# Fitting an antibody to a DUF982 protein, swap by swap

The surface this antibody covered was mostly helical, with a tryptophan and a valine lying among polar and charged side chains. Beside the helices ran a loop of proline, glycine and glutamine. The target was a DUF982 domain-containing protein from Rhizobiaceae, and the binder was an Fv, made of heavy-chain (HC) and light-chain (LC) variable domains.

Target sequence: MLVNRWEKPLILERDGLRVTITSTEEGVNWLAHEPGQANQAWQHAWQTCRAVHEGRLPAEEARSAVLLAAANRRH

Starting design: VH: EVQLVQSGAEVKKPGESLKISCKGSGYTFTDGFIAWVRQMPGKGLEWMGMIIPYFLMARYSPSFQGQVTISADKSITTAYLQWSSLKASDTAMYYCARTMEINYRILAYWGQGTLVTVSS VL: DIVMTQTPLSSPVTLGQPASISCRSSQSLDYDEDDIDLSWLQQRPGQPPRLLIYKASDRASGVPDRFSGSGAGTDFTLKISRVEAEDVGVYYCMQVYRLPQTFGGGTKVEIK

Co-folded model of the target and the binder:
């Protein structure tokens, strides 16, 4: 079981439904479902999750990057 | 040039295991996703699931969850689709497809297909 | 799951005449004005699928300009301005908005 868990979960929204994300791996899954993947915030979050996966950054960096990507959605 | 080359056709009996392959070349293997798509004889296309090669994370359509295993080996740039126990209803053509590098949702490159025939 | 509905099921066409294929989704595929999550695929007889159109209207590399896609929201159209013999095959719309990705039932284009 590979887990880079966050101390504080993210609570995000998709199609009006609450989605709770608690780890970098769940963050990757959320990003993979998201549109707008050419977007700079999405790309930054993706690369940050990769760095966390490789042990180059702490897991909380991925949390912050995923939150930013979600906040930059255009709706 | 981006290429996806799939393993050859298979003739199997019910209950046998099978692992088919999709080898990518001409691109950085971890920069996109590989999806598997089923086409039953005379039918349309069905998205089975995908592998995220960088993380070795597979995601499945609910219809295929628990029915197959999707995996990859980064060292030989190959994705796999695997059954532990084949059924006659698994007779189909199976395609792998690769996403664009900067849009991981668009299936831009397709393998030639692997025909799997399961019969007594 | 997002349901994709194609019409017609079969489109027999005289060579050189236009063909038009409709696709409807059970929910909007618009992320924003620049990112509409619909693709069109062509499958010639005995061949794998081939990407024709992505983002509803962008032609993939090597696709002739007689193919055009249009639409937004839930209604999409693929047009072939002048059908050629090589255009025979089955055409699928495909939503890439969210997982699982899903396809329309297909439209067979054939020469009458």
């Amino acid at each position: 079981m590979l887990v880079n868990r966050w101390e504080k979960p993210l609570i995000l929204e998709r199609d009006g439904l609450r989605v709770t994300i608690t780890s970098t791996e769940e963050g990757v899954n959320w990003l993979a479902h998201e549109p707008g993947q050419a977007n700079q915030a999405w790309q930054h979050a993706w690369q940050t999750c990769r760095a966390v996966h490789e042990g180059r950054l702490p897991a909380e960096e991925a949390r912050s990057a995923v939150l930013l990507a979600a906040a930059n959605r255009r709706h | 040039e981006v290429q996806l080359v799939q393993s050859g056709a298979e003739v199997k009996k019910p209950g046998e295991s099978l692992k088919i392959s999709c080898k990518g070349s001409g691109y950085t293997f971890t920069d996109g996703f590989i999806a598997w798509v089923r086409q039953m004889p005379g039918k349309g296309l069905e998205w089975m699931g995908m592998i995220i090669p960088y993380f070795l994370m597979a995601r499945y359509s609910p219809s295929f969850q628990g029915q197959v295993t999707i995996s990859a080996d980064k060292s030989i740039t190959t994705a796999y689709l695997q059954w532990s126990s084949l059924k006659a209803s698994d007779t189909a053509m199976y395609y792998c497809a690769r996403t664009m590098e900067i849009n991981y949702r668009i299936l831009a490159y397709w393998g030639q297909g692997t025909l799997v025939t399961v019969s007594s | 799951d997002i349901v994709m509905t194609q019409t017609p099921l079969s489109s027999p066409v005289t060579l050189g005449q236009p063909a038009s294929i409709s696709c409807r989704s059970s929910q909007s595929l618009d992320y924003d004005e620049d990112d509409i999550d619909l693709s069109w695929l062509q499958q010639r007889p005995g061949q794998p699928p081939r990407l024709l159109i992505y983002k509803a209207s962008d032609r993939a590399s090597g696709v002739p300009d007689r193919f055009s896609g249009s639409g937004a929201g839930t209604d999409f159209t693929l047009k072939i301005s002048r059908v050629e013999a090589e255009d025979v095959g089955v055409y699928y719309c495909m939503q890439v908005y969210r997982l699982p990705q899903t396809f329309g039932g297909g439209t067979k284009v054939e020469i009458k």

All structures and binding effects here were computed, not measured. Residues are numbered sequentially along each chain rather than by an antibody scheme, and those marked HC or LC belong to the binder. Each step began from the best design so far, and only swaps predicted to improve it were carried forward.

## 1. Valine in place of HC Arg105

HC Arg105, in the third heavy-chain binding loop, rested against the target's Pro35 and Gln37. Our model estimated that valine in its place greatly diminished binding. The variant could not be placed reliably on the target, but a short, branched side chain probably lacked the reach this position needed.

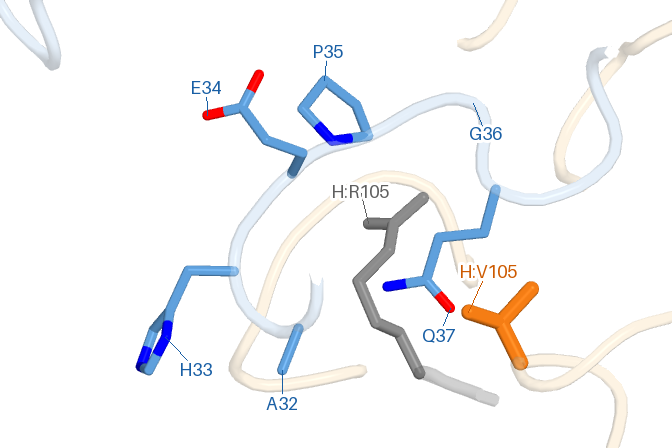
Valine in place of HC Arg105 near target Pro35 and Gln37, with the old side chain gray, the new one orange and target residues blue. In every panel, a dashed line is a polar contact in that particular model; some don't hold up in repeat predictions, and the text doesn't count them.

## 2. Glutamine in place of HC Met57

HC Met57, in the second heavy-chain loop, lay against Val28 on a target helix. Against the starting design, the glutamine variant lost heavily on predicted affinity. No trustworthy pose emerged. Glutamine is about as long as methionine, so its polar tip may simply have been a poor partner for valine.

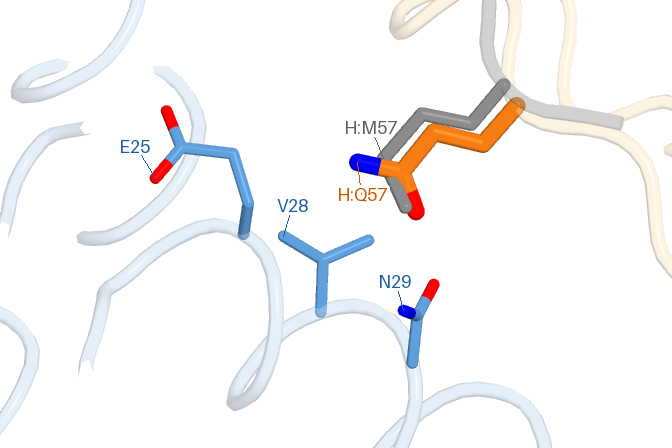
Glutamine in place of HC Met57, beside target Glu25, Val28 and Asn29.

## 3. Valine in place of HC Phe33, tyrosine in place of HC Phe55

Both phenylalanines touched the target's Trp46, and HC Phe55 also met target Val28, Cys49, Arg50 and His53. With both swaps made, binding was expected to decrease. The arrangement of the complex was uncertain. Removing one ring or adding a hydroxyl to the closely surrounded other could each have been responsible.

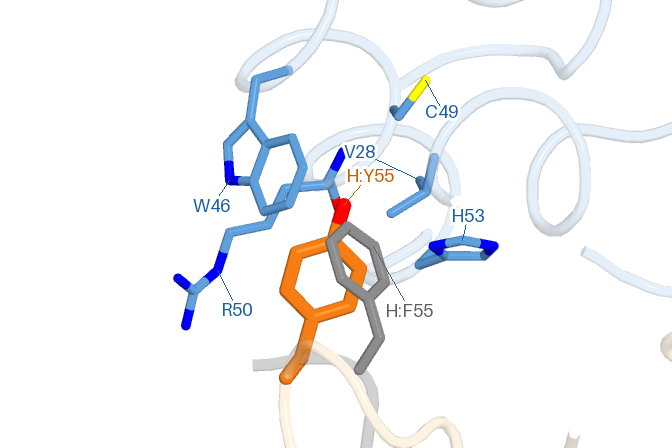
Tyrosine in place of HC Phe55, among target Val28, Trp46, Cys49, Arg50 and His53.

## 4. Glutamate in place of HC Tyr54

HC Tyr54 lay across the target's Arg50, His53 and Glu54, hydrogen bonding to the last. For glutamate here, the computed call was weakened binding. There was no dependable structure to inspect, but the swap plausibly cost a broad packing surface while bringing negative charge near the target's own glutamate.

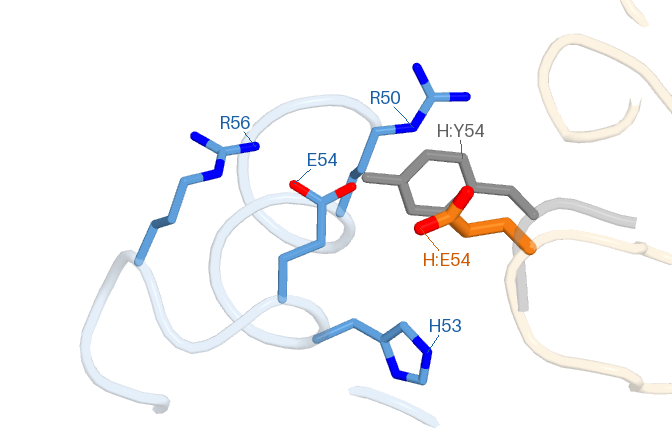
Glutamate in place of HC Tyr54, with target Arg50, His53 and Glu54.

## 5. Arginine in place of HC Met57, asparagine in place of HC Tyr104

HC Met57 touched target Val28. HC Tyr104 leaned on target Trp42 and Trp46 while its backbone hydrogen bonded to target Gln37. Following these swaps, the target was predicted to be bound less well.

The arginine met target Glu25 and hydrogen bonded to Asn29, while the asparagine only grazed target Gln37 and Trp42. The new polar contacts apparently did not repay the lost nonpolar packing, though neither swap could be blamed separately.

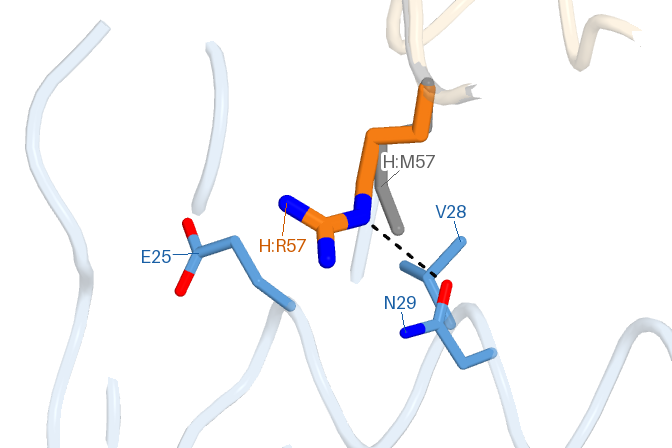
Arginine in place of HC Met57, near target Glu25, Val28 and Asn29.

## 6. Glutamine in place of HC Met57, phenylalanine in place of HC Tyr104

This step again changed the methionine on target Val28 and the tyrosine on target Trp42 and Trp46. The model flagged a possible large loss of affinity and gave no reliable pose. Glutamine alone had fared similarly in step 2, so the result said little about removing the tyrosine's hydroxyl.

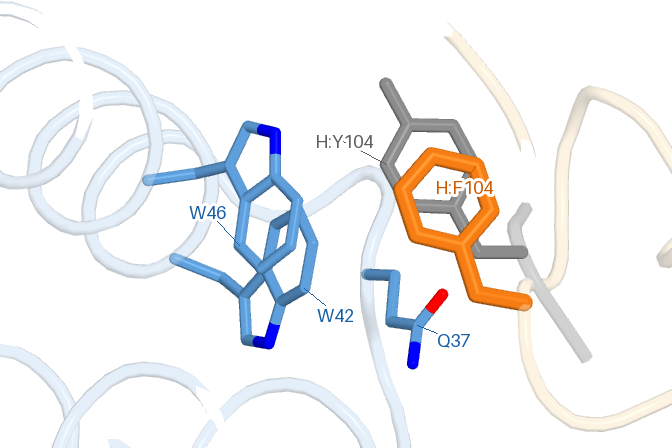
Phenylalanine in place of HC Tyr104, with target Gln37, Trp42 and Trp46.

## 7. Asparagine in place of HC Ile102, proline in place of LC Arg98

HC Ile102 only brushed target Ala38 and Gln43, whereas LC Arg98, in the third light-chain loop, formed a salt bridge with target Asp15. Our model estimated that the pair sharply diminished binding. The binding mode was unresolved. Proline removed the charge and may have distorted its loop, but the asparagine could also have contributed.

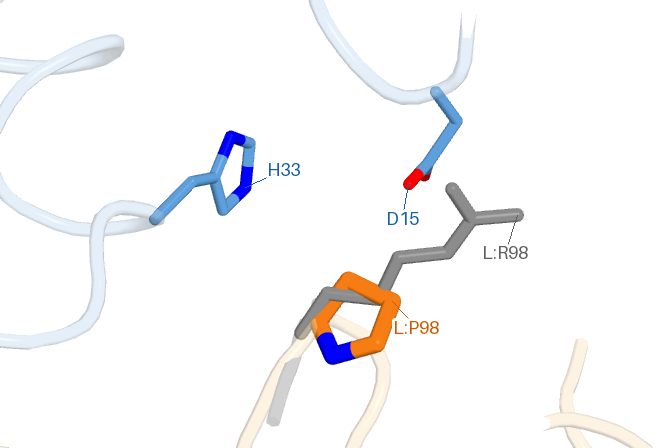
Proline in place of LC Arg98, laid onto the earlier design's pose near target Asp15 and His33.

## 8. Phenylalanine in place of HC Tyr54

The tyrosine's ring covered target Arg50, His53 and Glu54, and it hydrogen bonded to that glutamate. Against the starting design, still the best so far, the phenylalanine variant won on predicted affinity and was kept.

HC Phe54 touched the same residues without the hydrogen bond. Together with step 4, this suggested that the ring was what mattered. An exposed hydrogen bond often earns little, because water can satisfy both partners.

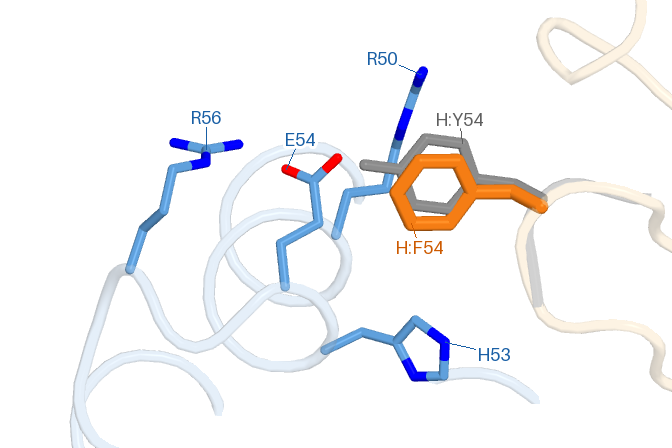
Phenylalanine in place of HC Tyr54, beside target Arg50, His53 and Glu54.

## 9. Lysine in place of HC Met57, isoleucine in place of HC Arg105

In the updated design, HC Met57 touched target Val28 and Asn29. HC Arg105 lay along target Glu34, Pro35 and Gln37, hydrogen bonding to the Glu34 backbone. With both replaced, binding was expected to fall steeply. No convincing complex emerged. Both positions had already looked sensitive, so either swap might have explained it.

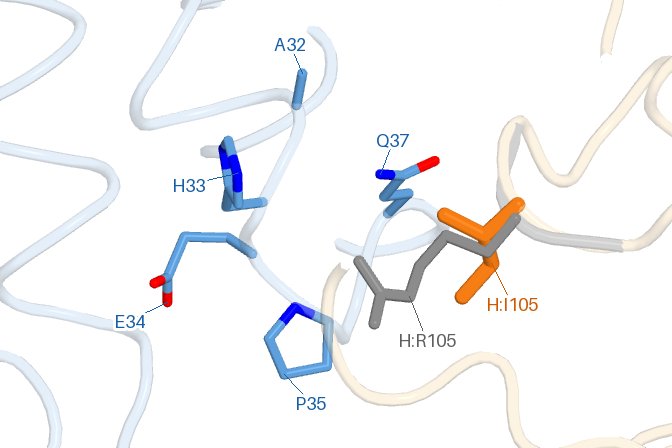
Isoleucine in place of HC Arg105, laid onto the earlier design's pose near target Glu34, Pro35 and Gln37.

## 10. Aspartate in place of HC Thr28, glutamate in place of HC Phe54

HC Thr28 had no lasting contact with the target, while HC Phe54 covered target Arg50, His53 and Glu54. The computed verdict was much weaker binding, with the pose left in doubt. Losing the ring was a likely cause, given step 4, although the aspartate's share was unknown.

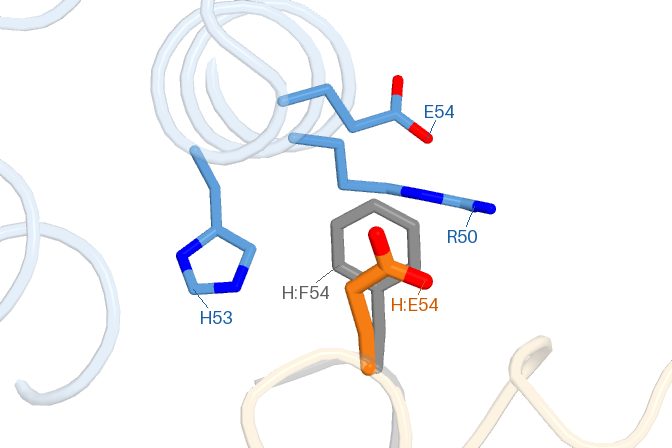
Glutamate in place of HC Phe54, laid onto the earlier design's pose beside target Arg50, His53 and Glu54.

## 11. Valine in place of HC Ile102

HC Ile102 skimmed target Gln37, Ala38 and Gln43. Following the swap to valine, the target was predicted to be bound about as well as before, so isoleucine stayed. Valine still brushed target Gln37 and Ala38, suggesting that the missing carbon had done little at this edge of the interface.

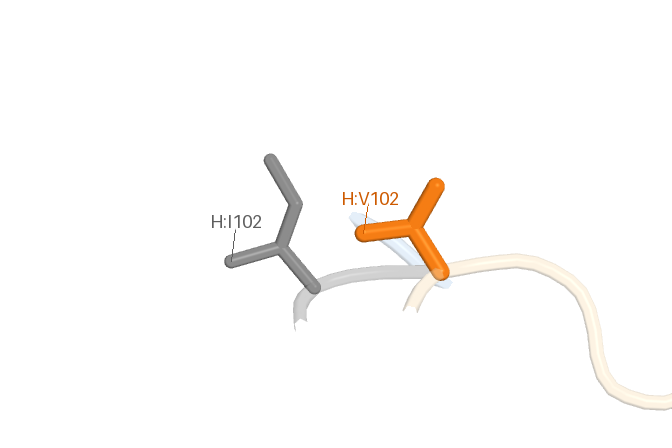
Valine in place of HC Ile102, with no target residue close enough to be drawn.

## 12. Leucine in place of HC Arg105

HC Arg105 hydrogen bonded to the backbone of target Glu34 and also lay against Pro35 and Gln37. For leucine, the model flagged a possible large drop in affinity.

Leucine made only glancing contact with target Ala32 and Gln37. Elsewhere, HC Arg59 reached target His33 and LC Asp32 reached target Arg74. Leucine seemed to have surrendered arginine's hold on the loop without finding substantial packing of its own.

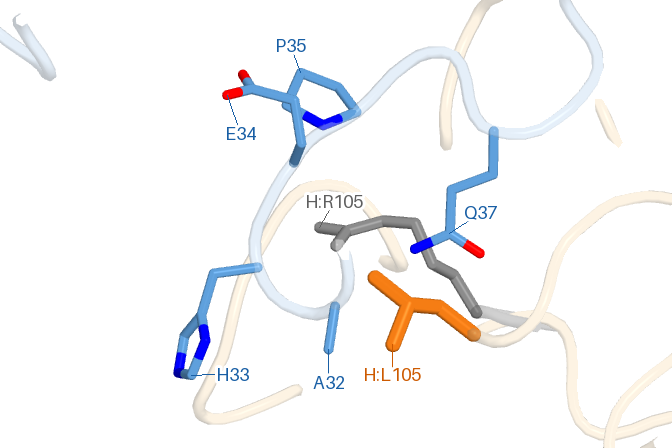
Leucine in place of HC Arg105, near target Ala32, Glu34, Pro35 and Gln37.

## 13. Glutamate in place of LC Arg98

LC Arg98 paired with target Asp15 while also touching the like-charged target Arg14. Our model estimated that reversing its charge diminished binding. The glutamate found no stable partner, and HC Arg105 lost its packing against target Glu34. The salt bridge was apparently worth more than any relief from the neighboring positive charge.

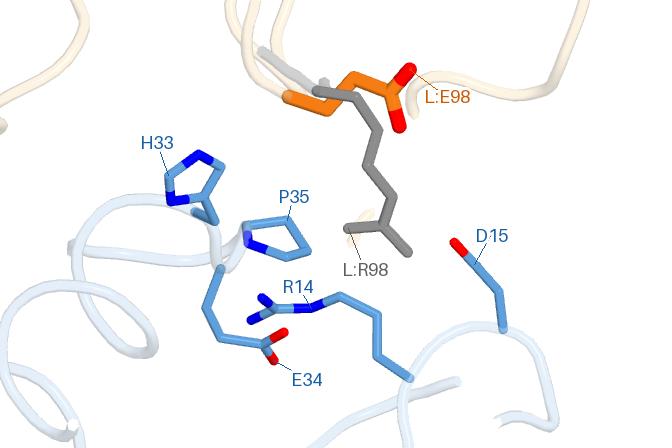
Glutamate in place of LC Arg98, with target Arg14, Asp15 and Glu34.

## 14. Valine in place of LC Asp37

LC Asp37, in the first light-chain loop, scarcely reached target Pro35. Against the best design so far, the valine variant roughly tied on predicted affinity and was set aside.

Valine made no consistent contact. LC Asp32 picked up target Arg74, while HC Phe33 lost touch with target Ala32. The aspartate had probably contributed little.

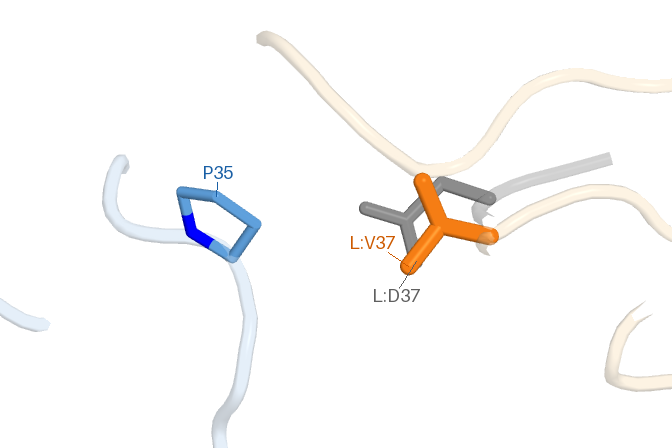
Valine in place of LC Asp37, near target Pro35.

## 15. Tyrosine in place of LC Asp37

The same aspartate, at the fringe of target Pro35, next became tyrosine. With this swap, binding was expected to increase, and the variant became the best design so far.

LC Tyr37 rested on target Pro35 and hydrogen bonded to the backbone of target Gly36 and Gln37. It likely spanned a gap that aspartate and valine could not, and aromatic rings sit well against proline.

Neighbors shifted too. HC Arg105 and LC Tyr31 gained hydrogen bonds to the target backbone at Ala32 and Arg74, respectively, while losing contact with its Pro35 and Arg73. HC Arg59 gained target His33, and HC Phe33 lost target Ala32.

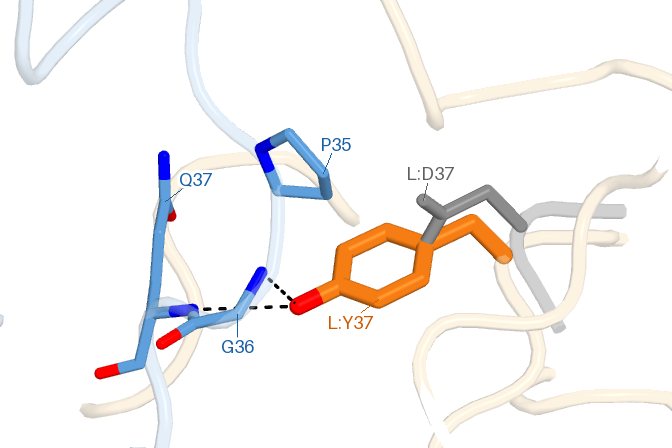
Tyrosine in place of LC Asp37, beside target Pro35, Gly36 and Gln37.

## 16. Tryptophan in place of HC Arg105

By now HC Arg105 hydrogen bonded to the target backbone at Ala32, His33 and Glu34, and touched Gln37. For tryptophan, the computed call was essentially unchanged binding, so arginine remained.

The large ring lay against target Ala32, Gln37, Trp42 and Trp46. Meanwhile, HC Phe33 lost target Trp46, and HC Tyr104 lost target Trp42 and its bond to Gln37. New packing, including some by the light chain, seemed to offset these losses. Valine and leucine may have been too small for that trade, though they were tested in earlier designs.

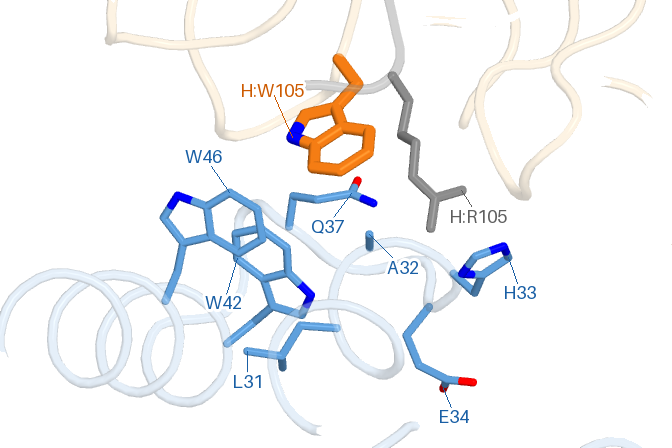
Tryptophan in place of HC Arg105, among target Ala32, Gln37, Trp42 and Trp46.

## 17. Leucine in place of HC Asn103

HC Asn103 made only faint contact with target Gln37. Following the change to leucine, the target was predicted to be held about equally well, and the swap was not kept. Leucine touched the same residue just as lightly, so its added nonpolar surface probably had little to cover.

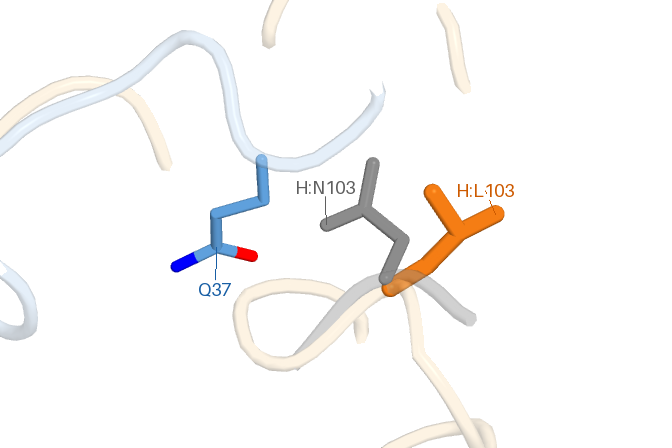
Leucine in place of HC Asn103, near target Gln37.

## 18. Tryptophan in place of HC Phe33, lysine in place of HC Tyr104

HC Phe33 touched target Trp46, while HC Tyr104 lay on target Trp42 and Trp46 and bonded through its backbone to target Gln37. The model flagged a possible affinity gain, and both swaps were kept.

HC Trp33 reached target Ala32 as well as Trp46. HC Lys104 preserved the tyrosine's contacts, including the backbone bond. The larger ring may have filled space better, and lysine's long chain and positive tip can suit tryptophan faces. Neither swap was tested alone, so the credit belonged to the pair.

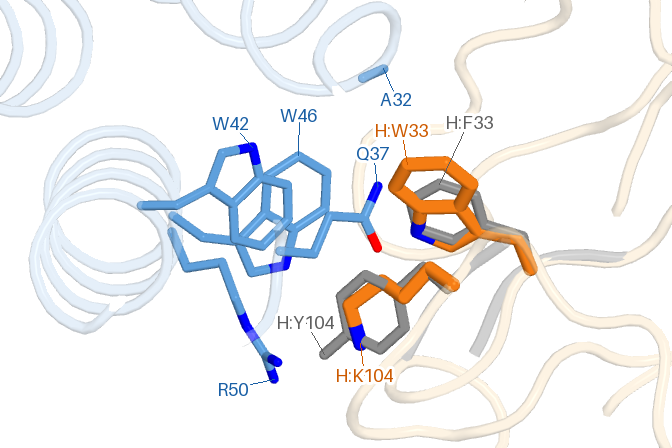
Lysine in place of HC Tyr104 and tryptophan in place of HC Phe33, with target Ala32, Gln37, Trp42 and Trp46.

## What this target wants from a binder

The best design overall came from step 18 and carried HC Trp33, HC Phe54, HC Lys104 and LC Tyr37. Its predicted binding was far better than the starting design's, and its interface was modelled with confidence.

Final design: VH: EVQLVQSGAEVKKPGESLKISCKGSGYTFTDGWIAWVRQMPGKGLEWMGMIIPFFLMARYSPSFQGQVTISADKSITTAYLQWSSLKASDTAMYYCARTMEINKRILAYWGQGTLVTVSS VL: DIVMTQTPLSSPVTLGQPASISCRSSQSLDYDEDDIYLSWLQQRPGQPPRLLIYKASDRASGVPDRFSGSGAGTDFTLKISRVEAEDVGVYYCMQVYRLPQTFGGGTKVEIK

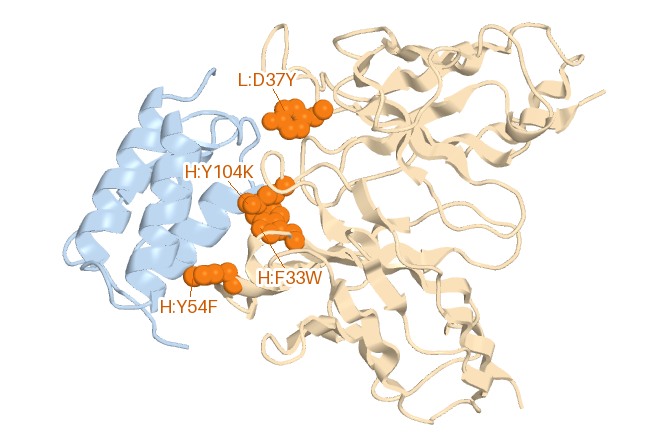
The whole final complex, with the target pale blue, the binder pale orange and side chains that differ from the start as orange spheres.

On the helices, the predictions favored broad nonpolar packing. HC Trp33, Ile52 and Phe55 gathered around target Trp46, HC Phe54 laid a plain ring across target Arg50, His53 and Glu54, and HC Met57 covered target Val28. At HC 104, both tyrosine and lysine reached the target's tryptophans, whereas asparagine hardly did.

Along the target's loop, they favored side chains long enough to hydrogen bond to its backbone, namely LC Tyr37 and HC Arg105, with tryptophan an even trade for the latter. They also favored a positive charge at LC 98, facing target Asp15. Salt bridges from HC Asp31 to target Arg50 and from LC Asp32 to target Arg74 appeared in the final model but went untested.

The predictions argued against glutamate at HC 54 or LC 98, glutamine at HC 57, and smaller aliphatic side chains at HC 105. Valine at HC 102 and leucine at HC 103, both on the fringe of the interface, made little computed difference.